# Reading a minibinder interface on a YwqK family antitoxin

A methionine on a target loop lies between two helices of the starting binder, at one end of a site that stretches across strands rich in aromatic side chains. The target is a toxin-antitoxin system YwqK family antitoxin from Pontibacter, possibly just one domain of it, and the binder is a 71-residue minibinder. Structures and outcomes are computed rather than measured, with each mutation judged by how a model rates the interface.

Target sequence: MSETYMGQRHGGTSVYYENGNMKTYAMYKQGLPHGDTIAYYLNGRKEFEGKYVEGMADSTSTYYTEDGKIRTIMNHKDGVMHGPFVRYFPRTDVVFMEGQYMNGKVVDTLEIYHDNGIKVRECYFNRNGENIGCKDF

Starting binder: LVEKLEELFREMREVQGDAGKKEIEMFKELLEEYKGNPKRLKRLEKVVRQYIETQRQIVEILRELIEKERR

Computed backbone of the complex, before any changes:
């Protein structure tokens, strides 16, 4: 279901799979994503949820695997990755990788883990997002 | 500009494979909505370029780690 005004998407817009299950729900303002956006797998579980301001990603986006577990958490500011991020091994609660973005660049420390929870690599970044070395474990 | 963005979308797919599928879909929607607005298209290009650059960096680190584990 969608609403339009003067040929532009405005308000809630829904897209459906061929079997009638909801595939995507997004809020629009003047043809641009603005507000909540949610995508679903065919099985009805969330695939993605995030927030947009005038077409640009803002705040937290969350990606899921088909079983409902979190795959990725990402943060944005004005469309650019900014803030913490975490990736999990698919269909688990075990962290695969985590770090920080600042204005689209990885900064500080990127940590990478084995699927048993043990850290395997830690990489360091300066304020310009340049990798200045890694430590293996 | 539209052609340049479509080239960038192909580059995103090469860097990420399926991992960035939802981001690519959203960027393609924005491209359609932004057609006819050069200022918005330029901003979209900048955001997409930044996204690709960052993902390459992470993918390269992961590739190096995988190669080291294989010997």
């Amino acid at each position: 279901m969608s609403e339009t005004y003067m040929g532009q998407r405005h308000g809630g817009t829904s897209v459906y799979y061929e079997n009638g299950n909801m595939k995507t729900y997004a809020m629009y303002k003047q043809g641009l994503p603005h507000g909540d956006t949610i995508a679903y797998y065919l099985n009805g579980r969330k695939e993605f949820e995030g927030k947009y301001v005038e077409g640009m990603a803002d705040s937290t986006s969350t990606y899921y695997t088909e079983d409902g577990k979190i795959r990725t958490i990402m943060n944005h500011k004005d469309g650019v990755m900014h803030g913490p991020f975490v990736r999990y091994f698919p269909r688990t609660d075990v962290v695969f990788m985590e770090g920080q973005y600042m204005n689209g660049k990885v900064v500080d420390t990127l940590e990478i883990y084995h699927d048993n929870g043990i850290k395997v690599r830690e990489c360091y970044f300066n304020r310009n997002g340049e990798n200045i070395g890694c430590k293996d474990f | 500009l539209v052609e340049k963005l479509e080239e960038l979308f192909r580059e995103m797919r090469e860097v990420q494979g399926d991992a960035g599928k939802k981001e690519i879909e959203m960027f393609k929607e924005l491209l359609e909505e932004y057609k006819g607005n050069p200022k918005r298209l330029k901003r979209l290009e900048k955001v997409v370029r930044q996204y690709i650059e960052t993902q390459r960096q992470i993918v390269e680190i992961l590739r190096e780690l995988i190669e080291k584990e294989r010997r």

That methionine is target M56. Each trial modifies the parent, the best design so far. Mutated positions belong to the binder, and target residues are marked as such.

## Helix 3 and its surroundings

Problem: Trial 1 makes L to F at position 44, a helix 3 site with no steady target contact. What does a ring do here?

Solution: Predicted binding is unchanged, and the parent stays. F44 also lacks a steady partner, which probably leaves its extra bulk unused.

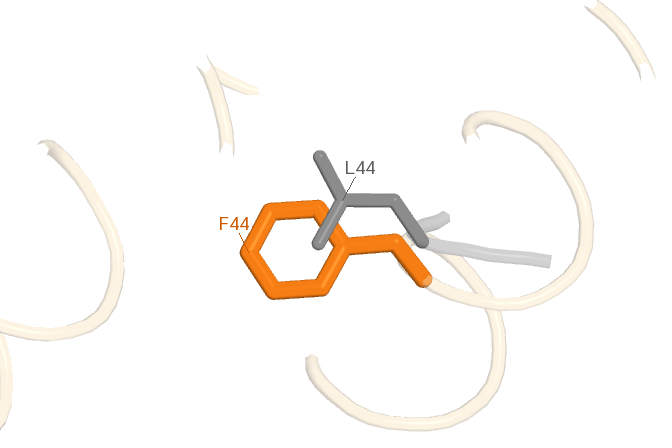
L to F at position 44, with no target residue near enough to draw; close-ups show old side chains in gray, new ones in orange and target residues in blue. Only one of the repeated predictions is pictured each time, with dashes for its possible hydrogen bonds; the text counts only contacts that most of the models share.

Problem: Trial 2 combines E to D at position 33, R to Y at 43, Q to I at 57 and I to V at 61. E33 grazes target L32, R43 pairs with target D78, Q57 hydrogen-bonds to the target G129 backbone, and I61 rests on target C123 and F125. How does the set compare?

Solution: It is inferior by the score and is dropped. The pose shifts, and D33 pairs with target R9, but the D78 salt bridge and G129 bond vanish while V61 moves to target I112. Those losses may outweigh the new pairing.

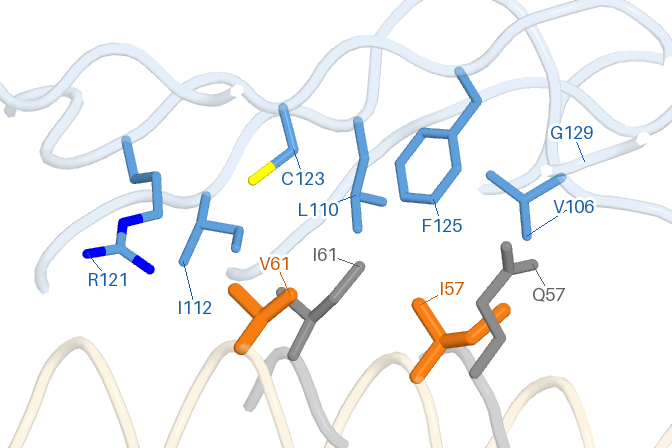
I to V at position 61 and Q to I at 57, with target I112, C123, F125 and G129.

Problem: Trial 3 makes L to R at position 30, G to K at 36, Q to T at 50 and E to M at 69. L30 lies against target G55, Q50 skims target G104, and the others have no steady partner. What follows?

Solution: A predicted gain makes this the parent. T50 settles against target G104, and binder E23 pairs with target R87, while R30 and M69 make only glancing contacts. Threonine may fit well beside a glycine, but no mutation is isolated.

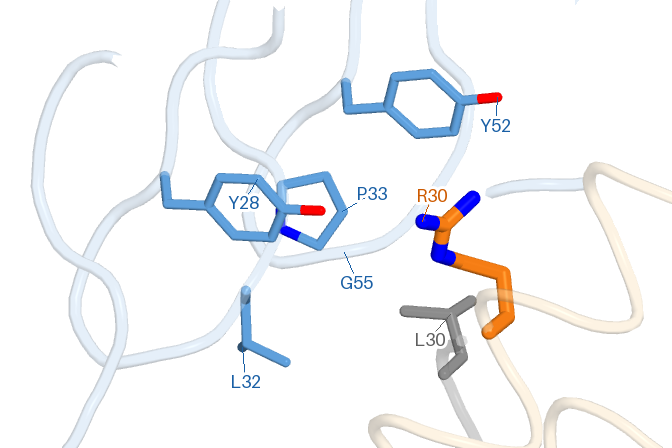
L to R at position 30, with target P33, Y52 and G55.

Problem: Trial 4 tries R to F at position 40, R to I at 43 and K to W at 68. R40 touches target L32, R43 bonds to the target D78 backbone, and K68 pairs with target D136. How do hydrophobic replacements fare?

Solution: They come out behind in the prediction and are discarded. F40 adds contact with target M56, but I43 and W68 lose their predecessors' polar bonds, a plausible cost beside two aspartates.

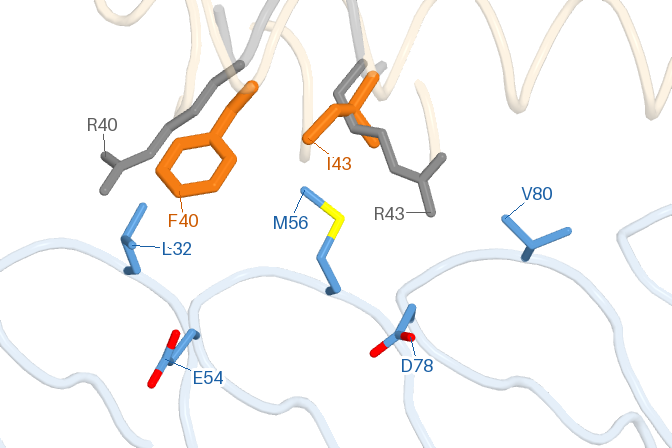
R to F at position 40 and R to I at 43, with target L32, M56 and D78.

Problem: Trial 5 makes R to T at position 40, beside target L32, and L to A at 62, against target F96 and I112. Does size matter?

Solution: The prediction stays level, so the parent remains. T40 still reaches target L32, while A62 only brushes its neighbours. New contacts from binder helix 2 may compensate.

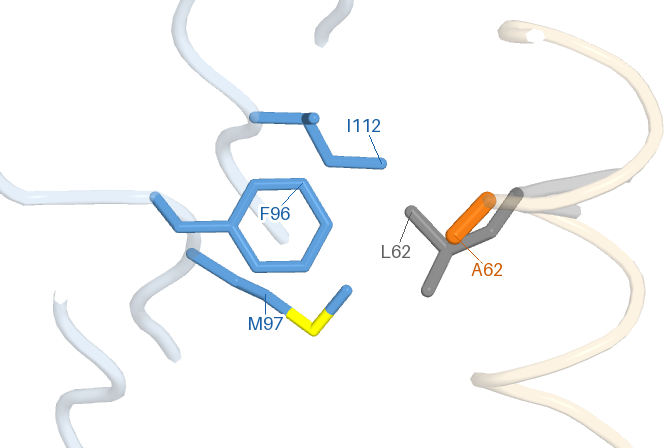
L to A at position 62, with target F96, M97 and I112.

## The strands and the M56 loop

Problem: Trial 6 makes K to R at position 22, R to S at 40 and L to M at 65. K22 pairs with target E47, R40 touches target L32, and L65 covers target I112, V120 and R121. What is the effect?

Solution: The predicted effect is neutral, and nothing is kept. All these contacts survive, probably because R22 preserves the charge and M65 the hydrophobic character.

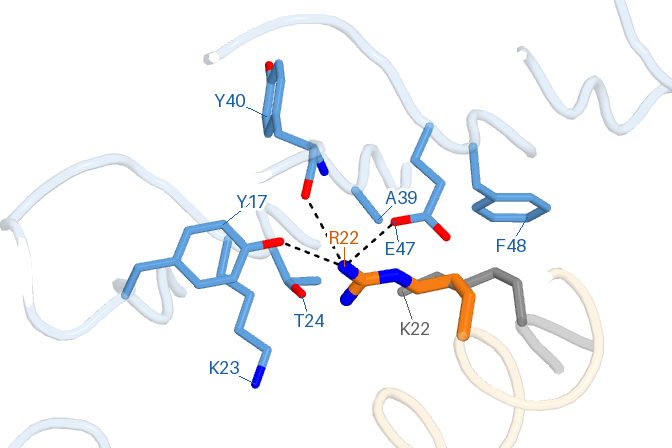
K to R at position 22, with target Y17, A39, Y40 and E47.

Problem: Trial 7 makes Y to I at position 51, Q to Y at 57, L to M at 62 and L to Y at 65. The old residues meet target M81, F125, F96 and I112, respectively. How does this reshaped helix 3 fare?

Solution: The predicted loss is large, and the set is rejected. The model cannot place the binder reliably, so contacts offer no explanation. Reshaping so much of one face may spoil its fit.

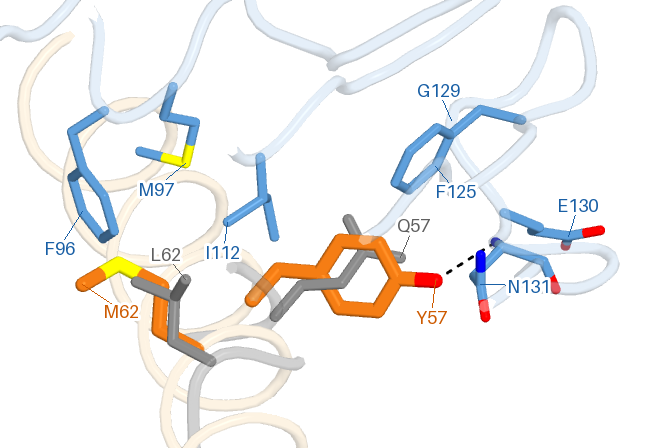
Q to Y at position 57 and L to M at 62, with target F96, I112, F125 and G129.

Problem: Trial 8 makes only V to R at position 47, where the helix 3 valine grazes target M56, G79 and V80. What does a long, charged side chain do?

Solution: Predicted binding is reduced, so valine stays. R47 lies against target G79 without a salt bridge, and binder R43 loses target M56. An unpaired charge may be costly here.

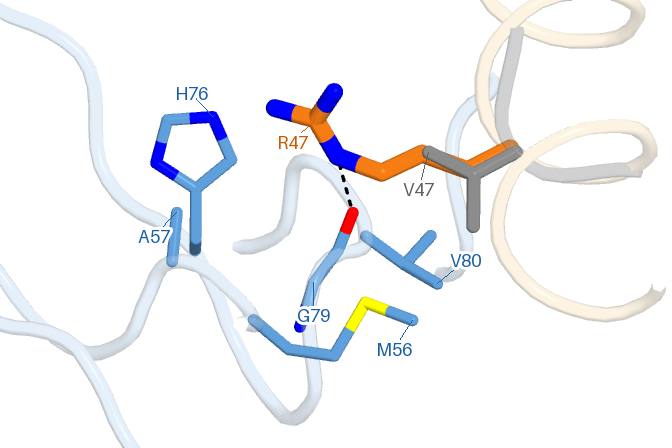
V to R at position 47, with target M56, G79 and V80.

Problem: Trial 9 makes E to L at position 33 and R to M at 40. E33 bonds to target Y28 and touches target P33, while R40 contacts target L32. What happens without these charges?

Solution: The pair is superior by the score and is carried forward. L33 keeps the proline contact, and M40 spreads over target L32, G55 and M56. Nonpolar side chains seem to suit this patch, though their contributions cannot be separated.

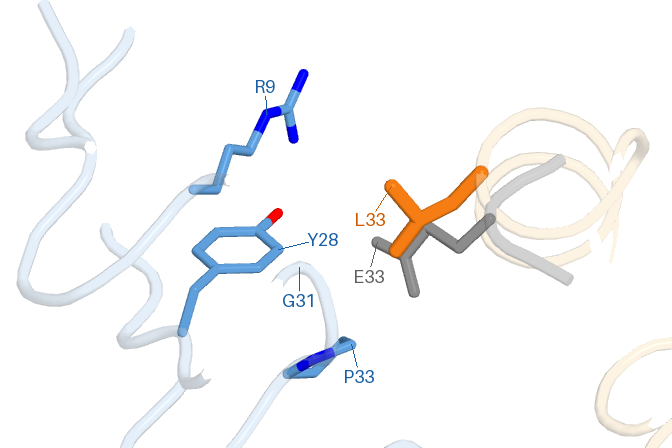
E to L at position 33, with target Y28 and P33.

Problem: Trial 10 makes M to L at position 69, near the binder's end, where methionine brushes target H114. Does it register?

Solution: The prediction is about the same, and methionine stays. L69 has no steady partner, suggesting that the glancing contact matters little.

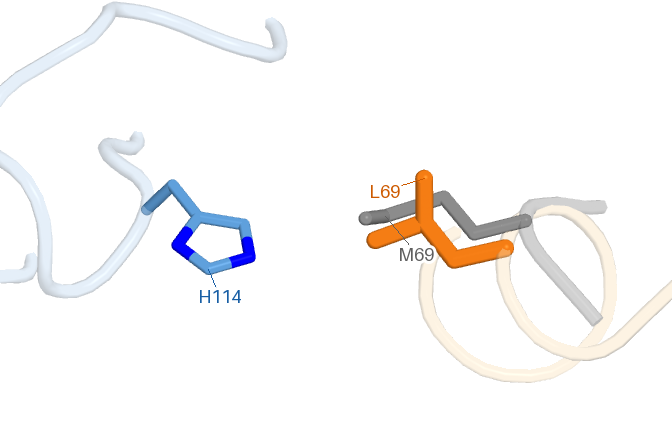
M to L at position 69, with target H114.

## Around the D78 loop

Problem: Trial 11 makes K to E at position 4, F to L at 9 and V to R at 47. The first two, in helix 1, lack steady target contacts, while V47 sits on target G79. What results?

Solution: The predicted effect is positive, and all three enter the parent. R47 now lies across target M56, G79 and V80, forming both a salt bridge and a backbone hydrogen bond with target D78. Finding that partner may explain the contrast with trial 8, although the parent differs and the helix 1 mutations could contribute.

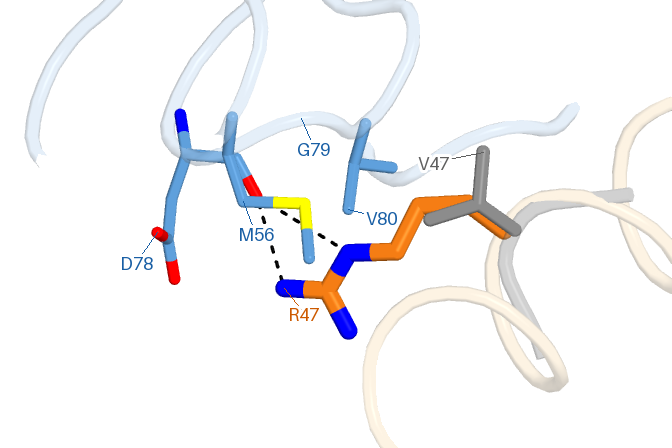
V to R at position 47, with target M56, D78, G79 and V80.

Problem: Trial 12 makes A to S at position 19, E to Q at 23, N to S at 37 and R to D at 47. A19 and N37 skim the target, while E23 and R47 pair with target R87 and D78, respectively. How does this compare?

Solution: It falls behind in the prediction and is dropped. Both salt bridges disappear, and D47 touches only target V80. An acid near target D78 is probably unfavorable too.

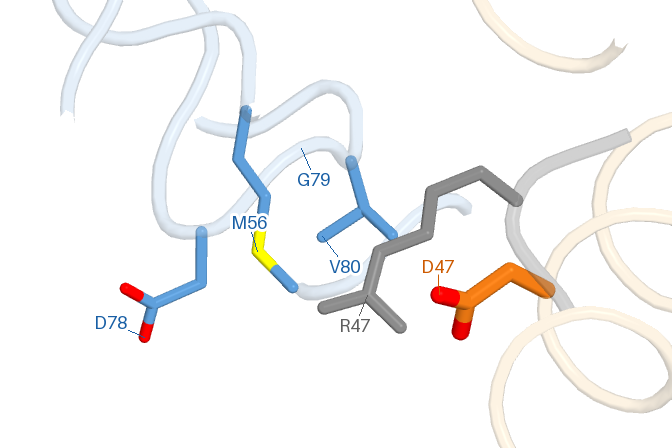
R to D at position 47, with target D78, G79 and V80.

Problem: Trial 13 makes K to Y at position 22, R to I at 43 and M to Y at 69. K22 pairs with target E47, R43 pairs with target D78, and M69 grazes target H114. What is predicted?

Solution: Predicted binding is sharply reduced, and the parent stands. Y22 hydrogen-bonds to target E47 and Y69 reaches target V120, but I43 loses steady contact. The added packing apparently cannot replace two salt bridges.

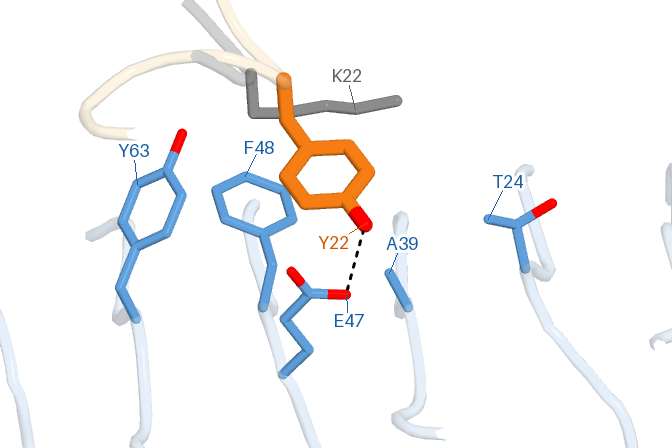
K to Y at position 22, with the old binder overlaid on the new pose beside target E47, F48 and Y63.

## Binder loops and helix 3

Problem: Trial 14 makes K to E at position 35, a loop site without steady target contact. Does reversing its charge matter?

Solution: The design comes out ahead in the prediction and becomes the parent. E35 has no steady partner either, but binder Q16 gains target R71 and F96, and binder A19 gains target R87. The effect seems indirect, and local contacts do not explain it.

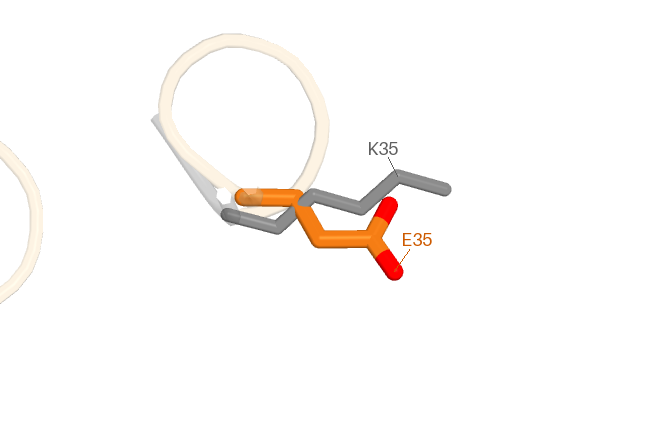
K to E at position 35, with no target residue near enough to draw.

Problem: Trial 15 makes G to F at position 17, A to N at 19, R to N at 47 and E to Q at 64. G17 skims target R71, A19 touches target R87, and R47 and E64 pair with target D78 and R121, respectively. What follows?

Solution: The set is far inferior by the score and is discarded. F17 reaches target F96 and M97, and N19 bonds to target R87. However, the neutral amides at 47 and 64 give up both salt bridges, a likely cost.

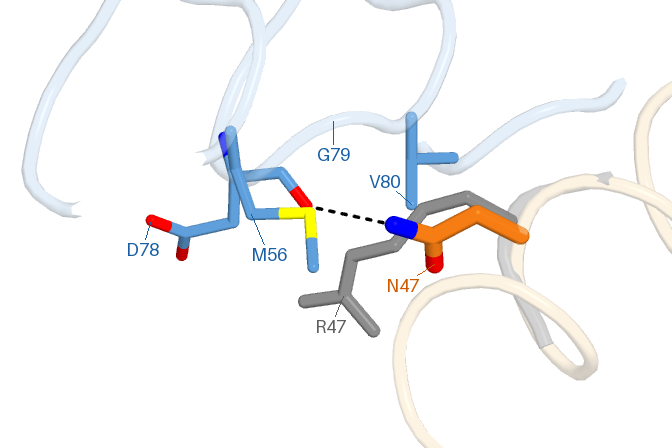
R to N at position 47, with target M56, D78, G79 and V80.

Problem: Trial 16 makes Q to M at position 16, R to L at 47, T to E at 50 and M to R at 69. The old residues meet target R71, D78, G104 and, faintly, H114, respectively. How does it fare?

Solution: The predicted effect is strongly negative, so none is kept. L47 preserves the loop packing but cannot bond to target D78, while M16 and E50 lose their former partners. Any of these losses could contribute.

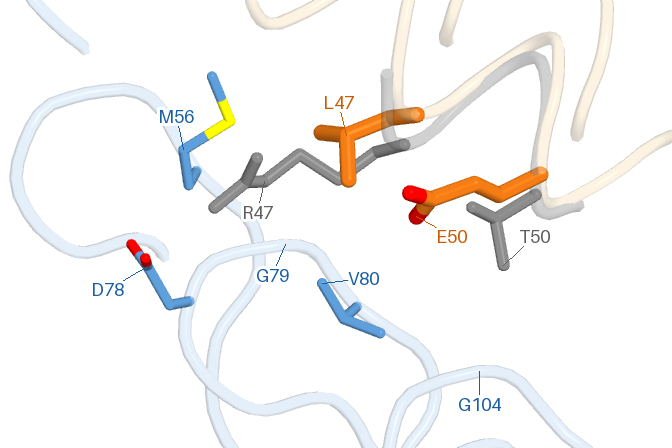
R to L at position 47 and T to E at 50, with target M56, D78, V80 and G104.

Problem: Trial 17 makes only L to M at position 65, where leucine rests on target I112 and R121. What does a more flexible side chain do?

Solution: A large predicted loss leaves leucine in place. M65 keeps both partners and adds target V120, but distant binder Q16 and A19 lose contacts. The same mutation was part of the neutral trial 6, so the cost seems to depend on context, and local packing does not explain it.

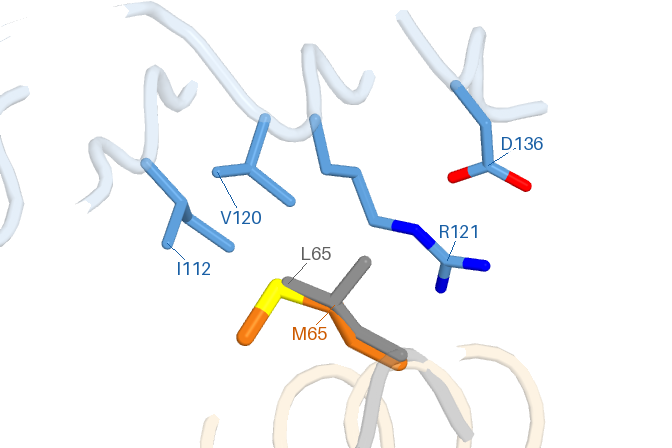
L to M at position 65, with target I112, V120 and R121.

## What this target wants

The best design comes from trial 14 and carries the mutations of trials 3, 9, 11 and 14. It is far ahead of the start by the score, with a confidently predicted interface.

Final binder: LVEELEELLREMREVQGDAGKKEIEMFKERLELYEKNPKMLKRLEKRVRTYIETQRQIVEILRELIEKMRR

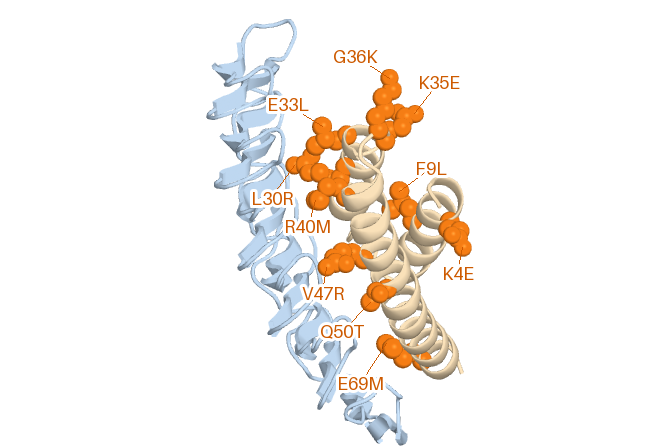
The final complex, with the target pale blue, the binder pale orange and side chains that differ from the start as orange spheres.

The predictions favor nonpolar L33 and M40 over the target patch of L32, P33 and M56, and compact T50 against target G104. Along helix 3, Y51 covers target M81, while I58, I61, L62 and L65 supply hydrophobic packing on the strands. Position 62 tolerates alanine in one combination, but leucine is the safer choice at 65.

They also favor matched charges: a basic residue at 22 for target E47, arginines at 43 and 47 for target D78, K68 for target D136, and acids at 23 and 64 for target R87 and R121. Most of this evidence comes from combined mutations, and R47 appears useful only when it reaches its partner. The predictions argue against trading these salt bridges for hydrophobic bulk, placing an acid at 47, or reshaping much of the hydrophobic face of helix 3 at once.